Side-chain replacements in a nanobody modelled against a Sutterella macro domain protein

The target is a macro domain-containing protein from Sutterella, possibly one domain of a longer chain: MQPCAISVIKGDITTLDVDAIINSANRSLLGGGGVDRAIHRAAGRELLAECIELCGCPVGESRLTKGYALPARHVIHTVGPVWLGGASDEVETLRRAVTSALDIARDMKFETVACCCISRGIHRFPVDLAAKTTLEAMLAHDFAGRVTVCAYTDEDLEAYKALLPQ

The starting binder is a nanobody, numbered sequentially rather than by an antibody scheme: EVQLVESGGGVVQPGGSLRLSCAASGSIDEILVMAWYRQAPGKQRELVALIRGDGIIYSADSVKGRFTISRVNAKDTVYLQMNSLRPEDTALYYCYMQAETPNLELEYWGQGTLVTVSS

The predicted pose of the binder on its target:
Amino acid sequence: MQPCAISVIKGDITTLDVDAIINSANRSLLGGGGVDRAIHRAAGRELLAECIELCGCPVGESRLTKGYALPARHVIHTVGPVWLGGASDEVETLRRAVTSALDIARDMKFETVACCCISRGIHRFPVDLAAKTTLEAMLAHDFAGRVTVCAYTDEDLEAYKALLPQ
Amino acid sequence: EVQLVESGGGVVQPGGSLRLSCAASGSIDEILVMAWYRQAPGKQRELVALIRGDGIIYSADSVKGRFTISRVNAKDTVYLQMNSLRPEDTALYYCYMQAETPNLELEYWGQGTLVTVSS
């Protein structure tokens, strides 16, 4: 039996022509660093204005916006945990964050989504554990479309490749 | 540890001006966002203005043209110039910062500074 339609690439998520991209956001939704900054720059100032109207988002949850100037039609802003050593429920919180993003994708009936590596940048989630947790959440979900994990670094790419069928 | 210290609040007549300041102290590698929020009695906290590390500035519609956020990079200090103050601007004003520190990317809040606009 084949796995769900999940693949991994290394690339720039802001260039992908998909129904939605899943952004690694923080609670403020105001556009932080890393991929969040890149997404906001590519989408334009209207994205920030819509994010401000959402009035933040709790850790482990997600919020939907339009994609504006992005090729992607939507952005799912997903707030993953900061890694604090593993004793603060970080694994379950990351699982919940990924699940909440796919809940939106399912409910919107998206066919294609791309996901950055949530909590991997300055949030410091260990690379192998983040990939395992994220992939487990994706495989357990009933979203029926295609999910592309878009890795920013070779380290994240290789972690997903090690876990996915060739 | 990183701390935010606000100052500049006070009592002012309608039409008056105040300048709030917020100084960040501690070891900070990069400031990603600095912002002012406010909370009036019985209301939810709301964003007033922000400045991102890339220079993008936002102000809420309710304060546009009256409040100006600015930053002095050399001092890790953000200001809110508040002109043409109205009674509905009365609130506790909070400084907010999102920053990269040597340990983590963290969010910081000040304790707040009270602004009262009344005759």

The site on the target combines loops bearing Asn26 to Gly33, Val82 to Leu84 and Ile122 to Arg124 with a helical surface that includes Arg37, His40, Arg41, Leu48 and Ile52. All structures here are computed, and every statement about binding rests on a prediction for the modelled interface, with nothing measured. Each candidate is compared with its parent, the best design up to that point. Replaced residues always belong to the binder, and the partners they touch belong to the target.

The first candidate changes glutamine 98 to isoleucine in CDR3, where the glutamine hydrogen-bonds to the target's Asn26. Predicted affinity is higher, and this design becomes the parent. Ile98 packs against Asn26, while the binder's Leu106 gains contact with the target's Val82, Ile122 and His123. Nonpolar packing may be worth more here than a hydrogen bond that competes with water.

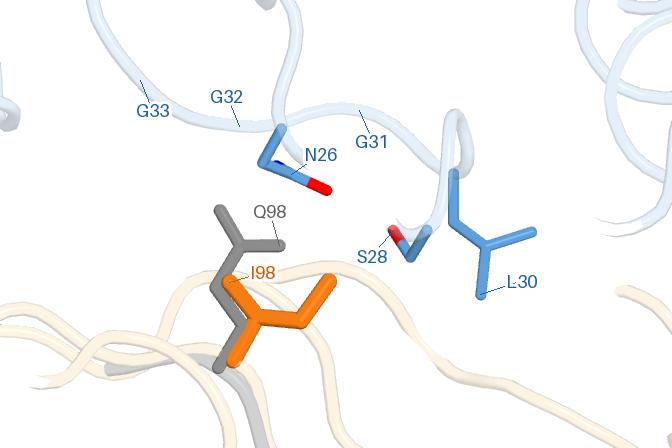
Glutamine 98 to isoleucine near the target's Asn26 and Leu30, with the old side chain gray, the new one orange and target residues blue. Each close-up shows one of several predicted models, with close polar atoms joined by dashes; a bond that most other predictions lack is treated as absent in the text.

The next candidate combines leucine 50 to phenylalanine in CDR2 with leucine 106 to serine. Leu50 rests on the target's Leu30, and Leu106 on Val82, Ile122 and His123. Computed binding goes down sharply, so the parent stays. Phe50 adds Leu48 and Ile52, but Ser106 hardly reaches the target, and the binder's Arg52 and Ile57 lose their hydrogen bonds. Either a displaced CDR2 or lost CDR3 packing could be responsible.

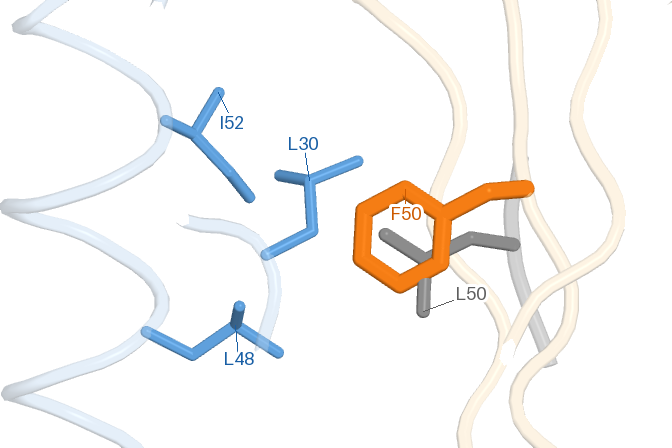
Leucine 50 to phenylalanine, with the target's Leu30, Leu48 and Ile52.

Aspartate 29 to phenylalanine, at a CDR1 position grazing Arg124, is paired with leucine 106 to glutamate, at the same hydrophobic contact. The candidate is predicted to bind more weakly and is dropped. Phe29 finds no lasting partner, and Glu106 forms a salt bridge with Arg27. Giving up the leucine's packing is a plausible cost, although neither replacement is tested alone.

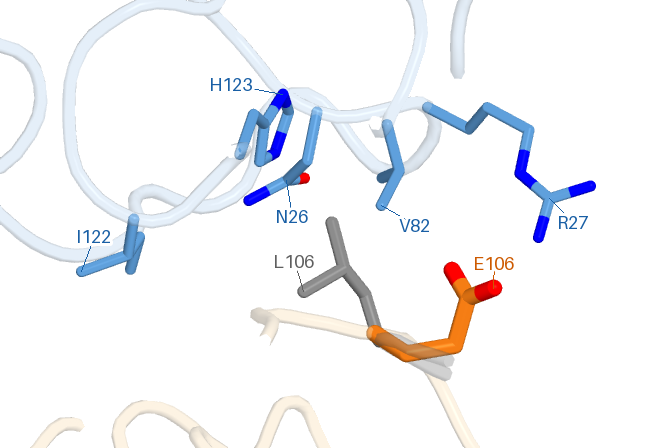
Leucine 106 to glutamate, with the target's Arg27, Val82, Ile122 and His123.

Isoleucine 56 to arginine alters a CDR2 residue that only brushes Arg45 and Leu48. The replacement is computed to be strongly unfavorable and is not kept. Arg56 lies loosely beside His40, Arg41, Gly44 and Arg45, and the binder's Ile57 loses its backbone hydrogen bond to Arg45. Repulsion from this already positive surface is the likely reason.

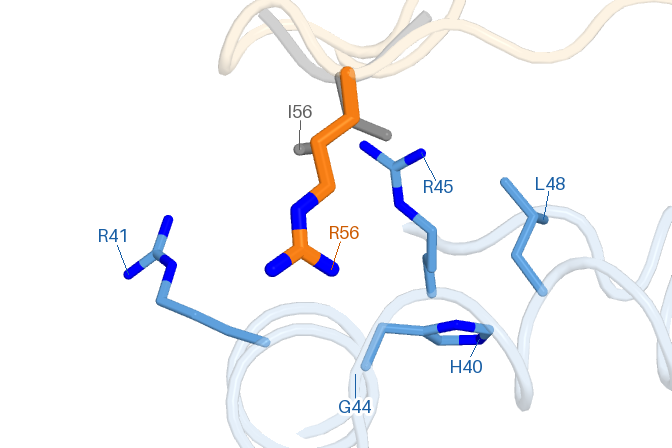
Isoleucine 56 to arginine, with the target's His40, Arg41 and Arg45.

Valine 33 to leucine and threonine 101 to serine affect marginal contacts, the valine with Leu30 and Gly31 and the threonine with Arg124. Predicted affinity is essentially unchanged, and the parent is retained. Leu33 packs on Leu30, while Ser101 remains peripheral. Both replacements preserve the character of the side chain, which may explain the tolerance.

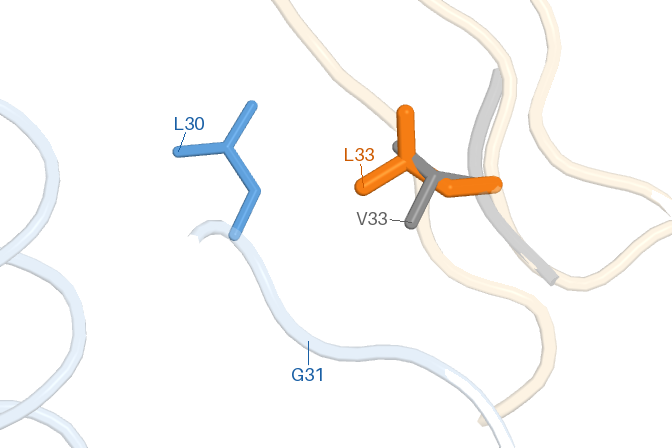
Valine 33 to leucine, with the target's Leu30 and Gly31.

Another candidate joins aspartate 54 to threonine with isoleucine 98 to glutamine. Asp54 forms a salt bridge with Arg41, and Ile98 lies against Asn26. Predicted affinity is much lower, and both are discarded. Thr54 has no stable contact, whereas Gln98 hydrogen-bonds to Asn26 and the Gly31 backbone. Despite further new hydrogen bonds elsewhere, undoing the earlier gain probably hurts, and the lost salt bridge may add to the cost.

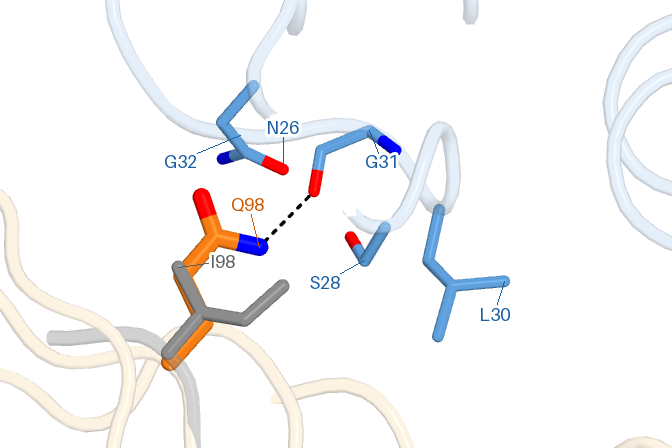
Isoleucine 98 to glutamine, with the target's Asn26 and Gly31.

Glutamate 30 to serine and glutamate 100 to glutamine remove two negative charges, the first paired with Arg37 and the second on a side chain resting against Ile122. Together they are predicted to weaken binding, leaving the parent in place. Gln100 still touches Ile122, but Ser30 has no regular partner, and the binder's Leu106 leaves Ile122 and His123. Reduced attraction to an arginine-rich site may contribute.

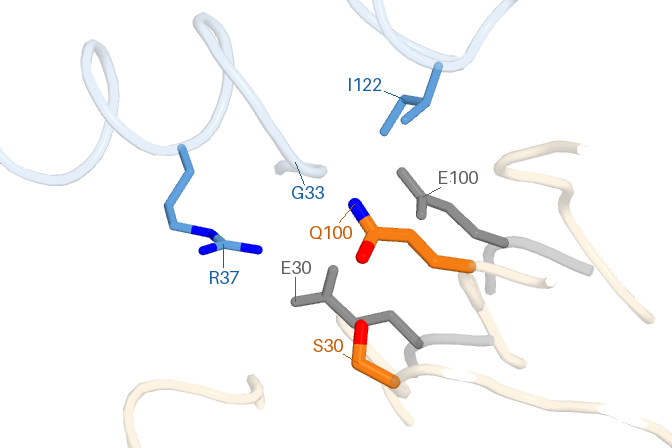
Glutamate 100 to glutamine and glutamate 30 to serine, with the target's Arg37 and Ile122.

Tyrosine 58 to leucine comes with tyrosine 96 to histidine. These tyrosines pack on the target's Ile52 and Ser28, respectively. The pair is computed to be highly unfavorable and is set aside. Leu58 touches both Leu48 and Ile52, while His96 scarcely meets Ser28. A broad aromatic ring may matter at one or both positions, but the contacts do not settle which.

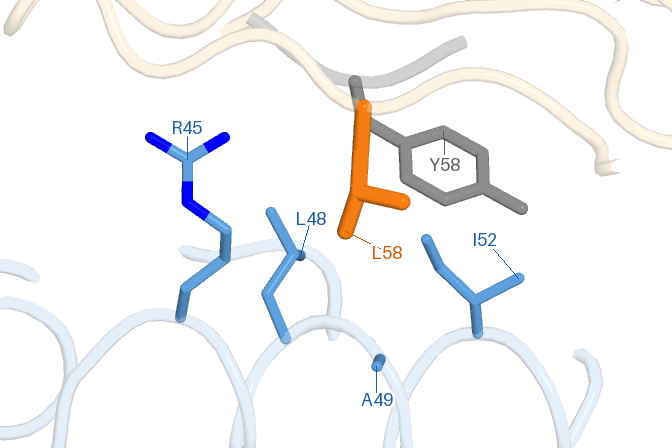
Tyrosine 58 to leucine, with the target's Leu48 and Ile52.

Leucine 32 to threonine changes a CDR1 residue lying on the target's Gly32. Computed binding goes down, and the leucine stays. Thr32 keeps that contact, but the binder's Leu106 loses Ile122 and His123 as its Glu105 moves onto Ile122. Glycine leaves the target backbone exposed, and a smaller, more polar side chain probably covers it less well.

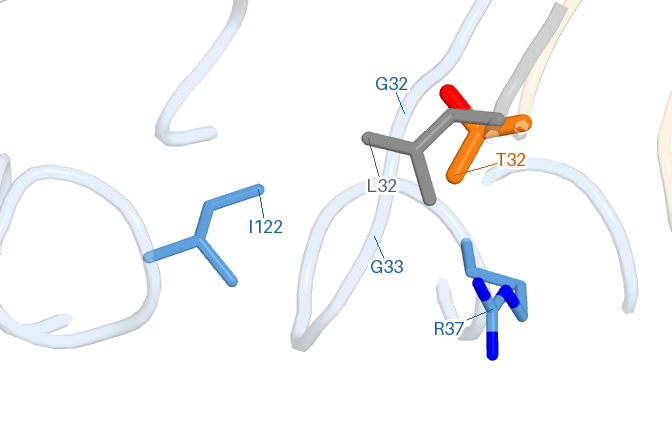
Leucine 32 to threonine, with the target's Gly32 and Gly33.

Leucine 32 to phenylalanine, again over Gly32, is combined with arginine 52 to lysine, where the arginine packs against and hydrogen-bonds to His40. This candidate is predicted to bind more tightly and becomes the parent. Phe32 spreads across Gly32, Gly33 and Ile122, and Lys52 hydrogen-bonds to the Leu30 backbone. A flat ring should suit the glycine-rich surface, though the gain cannot be assigned to either replacement alone.

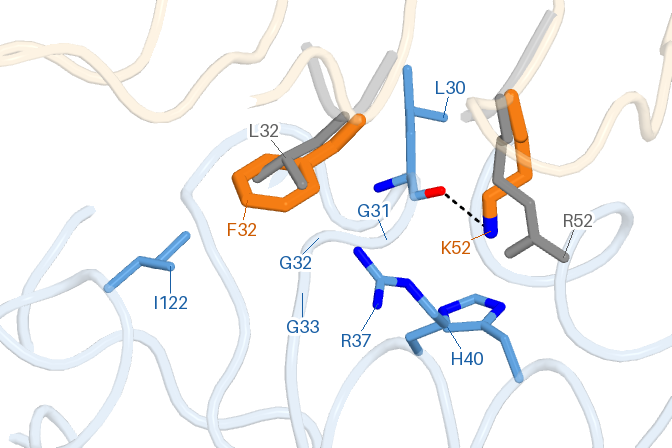
Leucine 32 to phenylalanine and arginine 52 to lysine, with the target's Leu30, Gly32, Gly33, His40 and Ile122.

Glutamate 30 to valine accompanies isoleucine 98 to phenylalanine. In the parent, Glu30 pairs with Arg37 and Ile98 packs on Asn26 and Leu30. Computed binding holds roughly level, and neither is adopted. Val30 makes no persistent contact, while Phe98 reaches Asn26, Gly32 and Ile122. Either the salt bridge is dispensable or the ring compensates for its loss.

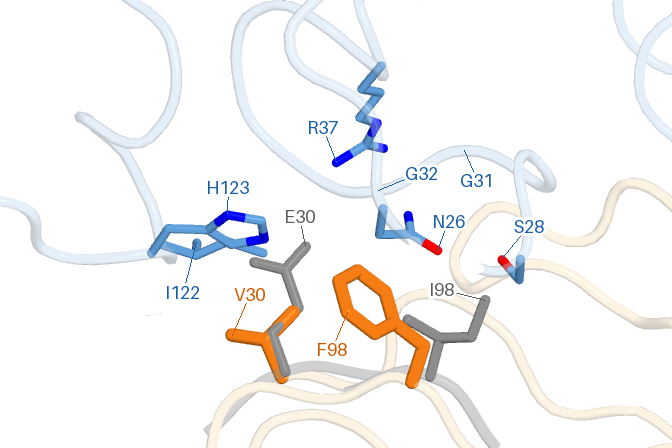
Isoleucine 98 to phenylalanine and glutamate 30 to valine, with the target's Asn26, Gly32, Arg37 and Ile122.

Proline 102 to glycine and asparagine 103 to glycine replace CDR3 residues that only skim Arg124. The pair is predicted to strengthen binding and is carried forward. The glycines themselves make little or no contact, but the binder's Glu105 gains a hydrogen bond to the Gly33 backbone and a backbone-to-backbone bond with Ile122. Its Leu104 shifts from Leu84 to Val82, and its Leu106 releases Ile122 and His123. Added flexibility may let the loop settle into a better fit.

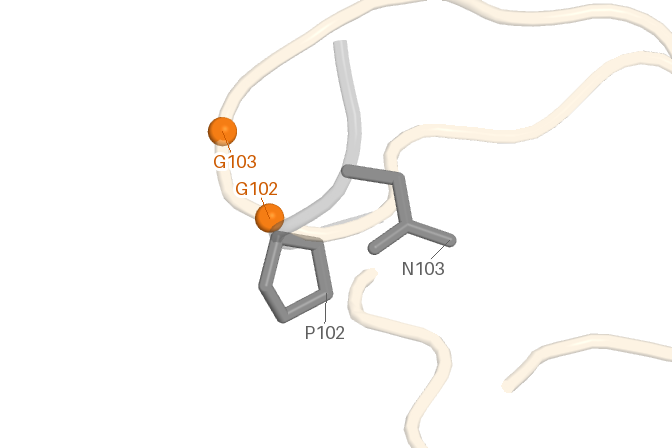
Asparagine 103 to glycine and proline 102 to glycine, with the old binder laid onto the new pose and no target residue near enough to draw.

Isoleucine 56 to valine shortens a side chain that lightly touches Leu48. Predicted affinity stays about the same, so the parent stands. Val56 grazes Arg45 and Leu48, suggesting that this edge position accepts a slightly smaller residue that remains uncharged.

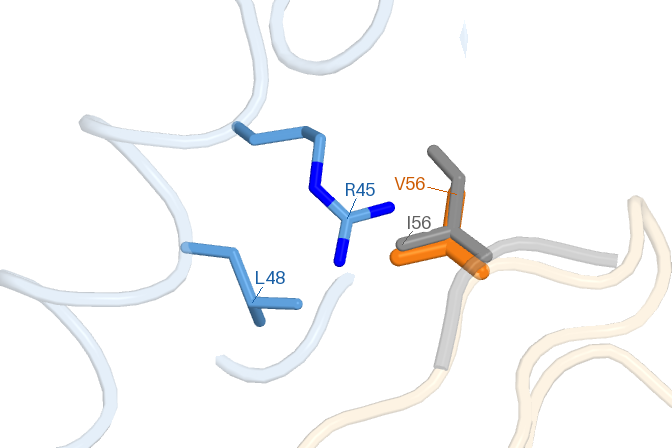
Isoleucine 56 to valine, with the target's Arg45 and Leu48.

Glycine 103 to tyrosine adds a ring where the loop passes lightly by Ile122 and Arg124. The replacement is computed to be unfavorable, and glycine is kept. Tyr103 makes a backbone hydrogen bond to Arg124, but the binder's Glu100 loses its packing on Ile122. The side chain may restrict a loop shape that glycine permits.

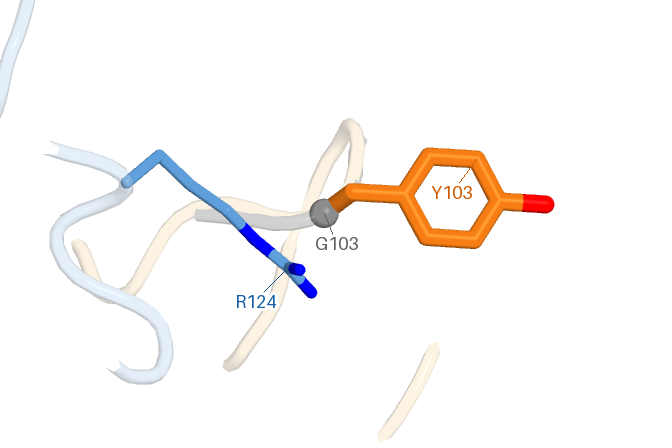
Glycine 103 to tyrosine, with the target's Arg124.

Glutamate 107 to tyrosine replaces the CDR3 residue that forms a salt bridge with Arg27. The candidate is predicted to bind far more weakly and is abandoned. Tyr107 packs on Asn26 and Arg27 and hydrogen-bonds to the Arg27 backbone, while the binder's Phe32 loses contact with Arg37. The new contacts apparently cannot substitute for the charge pair.

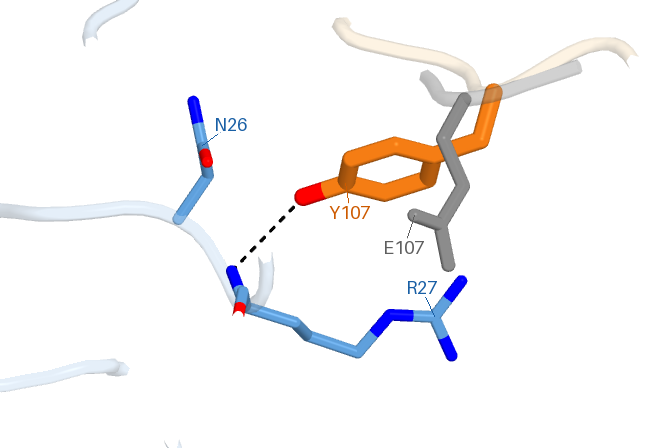
Glutamate 107 to tyrosine, with the target's Asn26 and Arg27.

Tyrosine 58 to histidine is tried with glutamate 105 to threonine. Tyr58 rests on Ile52, and Glu105 hydrogen-bonds to Gly33, Ile122 and His123. Computed binding goes down steeply, and the parent remains. His58 still meets Ile52, but Thr105 retains only packing on Ile122. Loss of the hydrogen-bond network is a likely cause, though the smaller ring at position 58 may share responsibility.

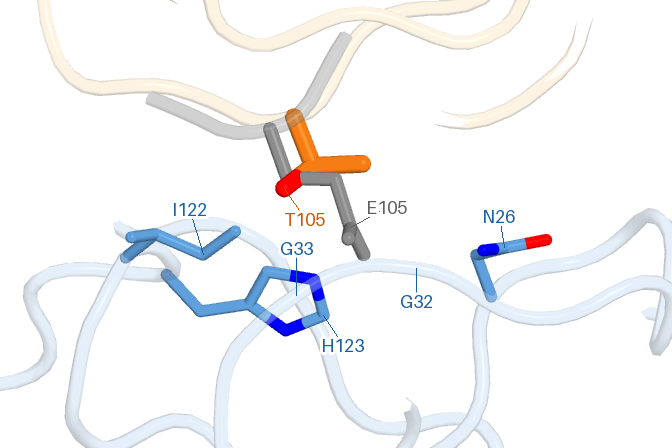
Glutamate 105 to threonine, with the target's Gly33, Ile122 and His123.

Lysine 52 to tyrosine changes the residue bonded to the Leu30 backbone. Predicted affinity is lower, and lysine is retained. Tyr52 preserves the bond and packs on Arg37 and Leu48, but Arg37 leaves the binder's Glu30 and Phe32 and pairs with its Asp54. The binder's Val33 also loses Leu30. The rigid ring seems to disturb neighboring contacts.

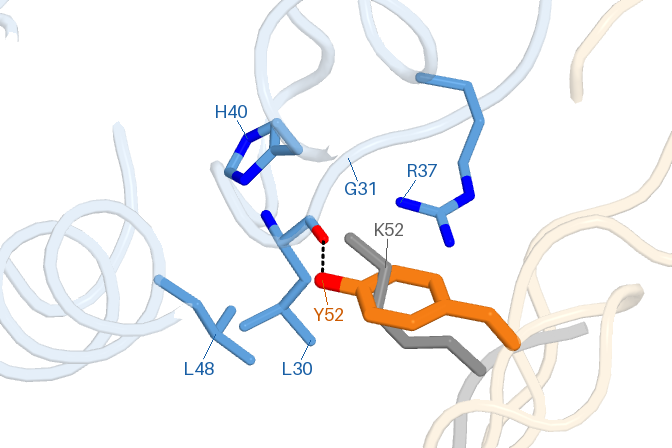
Lysine 52 to tyrosine, with the target's Leu30, Arg37 and Leu48.

The best design overall carries Phe32, Lys52, Ile98, Gly102 and Gly103, and is predicted to bind much more tightly than the start, with a confidently modelled interface: EVQLVESGGGVVQPGGSLRLSCAASGSIDEIFVMAWYRQAPGKQRELVALIKGDGIIYSADSVKGRFTISRVNAKDTVYLQMNSLRPEDTALYYCYMIAETGGLELEYWGQGTLVTVSS

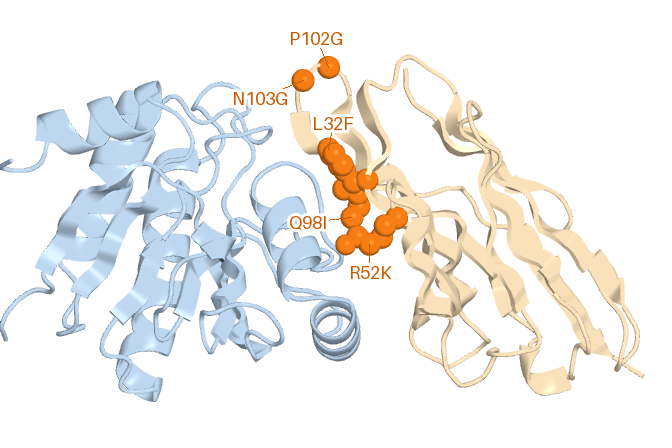
The whole final complex, with the target pale blue, the binder pale orange and side chains that differ from the start as orange spheres.

For this target, the predictions favor a binder that combines nonpolar cover with well-placed acids. They favor a hydrophobic residue at binder position 98 against Asn26, and a large one at 32 over the target's glycine loop. Binder Val33, Leu47, Leu50 and Tyr58 cover the target's Leu30 and Ile52, and Tyr96 meets Ser28, although their individual contributions are not isolated. Among the acids, Glu107 opposite Arg27 has the clearest support, followed by Glu105 with its hydrogen bonds and Asp54 opposite Arg41; the case for Glu30 is less certain. A flexible basic residue at 52 and glycines at 102 and 103 complete the preferred arrangement.

The predictions argue against positive charge at binder position 56, a small polar residue at 32, and tyrosine at 52, 103 or 107. An added hydrogen bond or extra packing is not enough to raise predicted affinity when it costs a key charge pair or unsettles the contacts around it.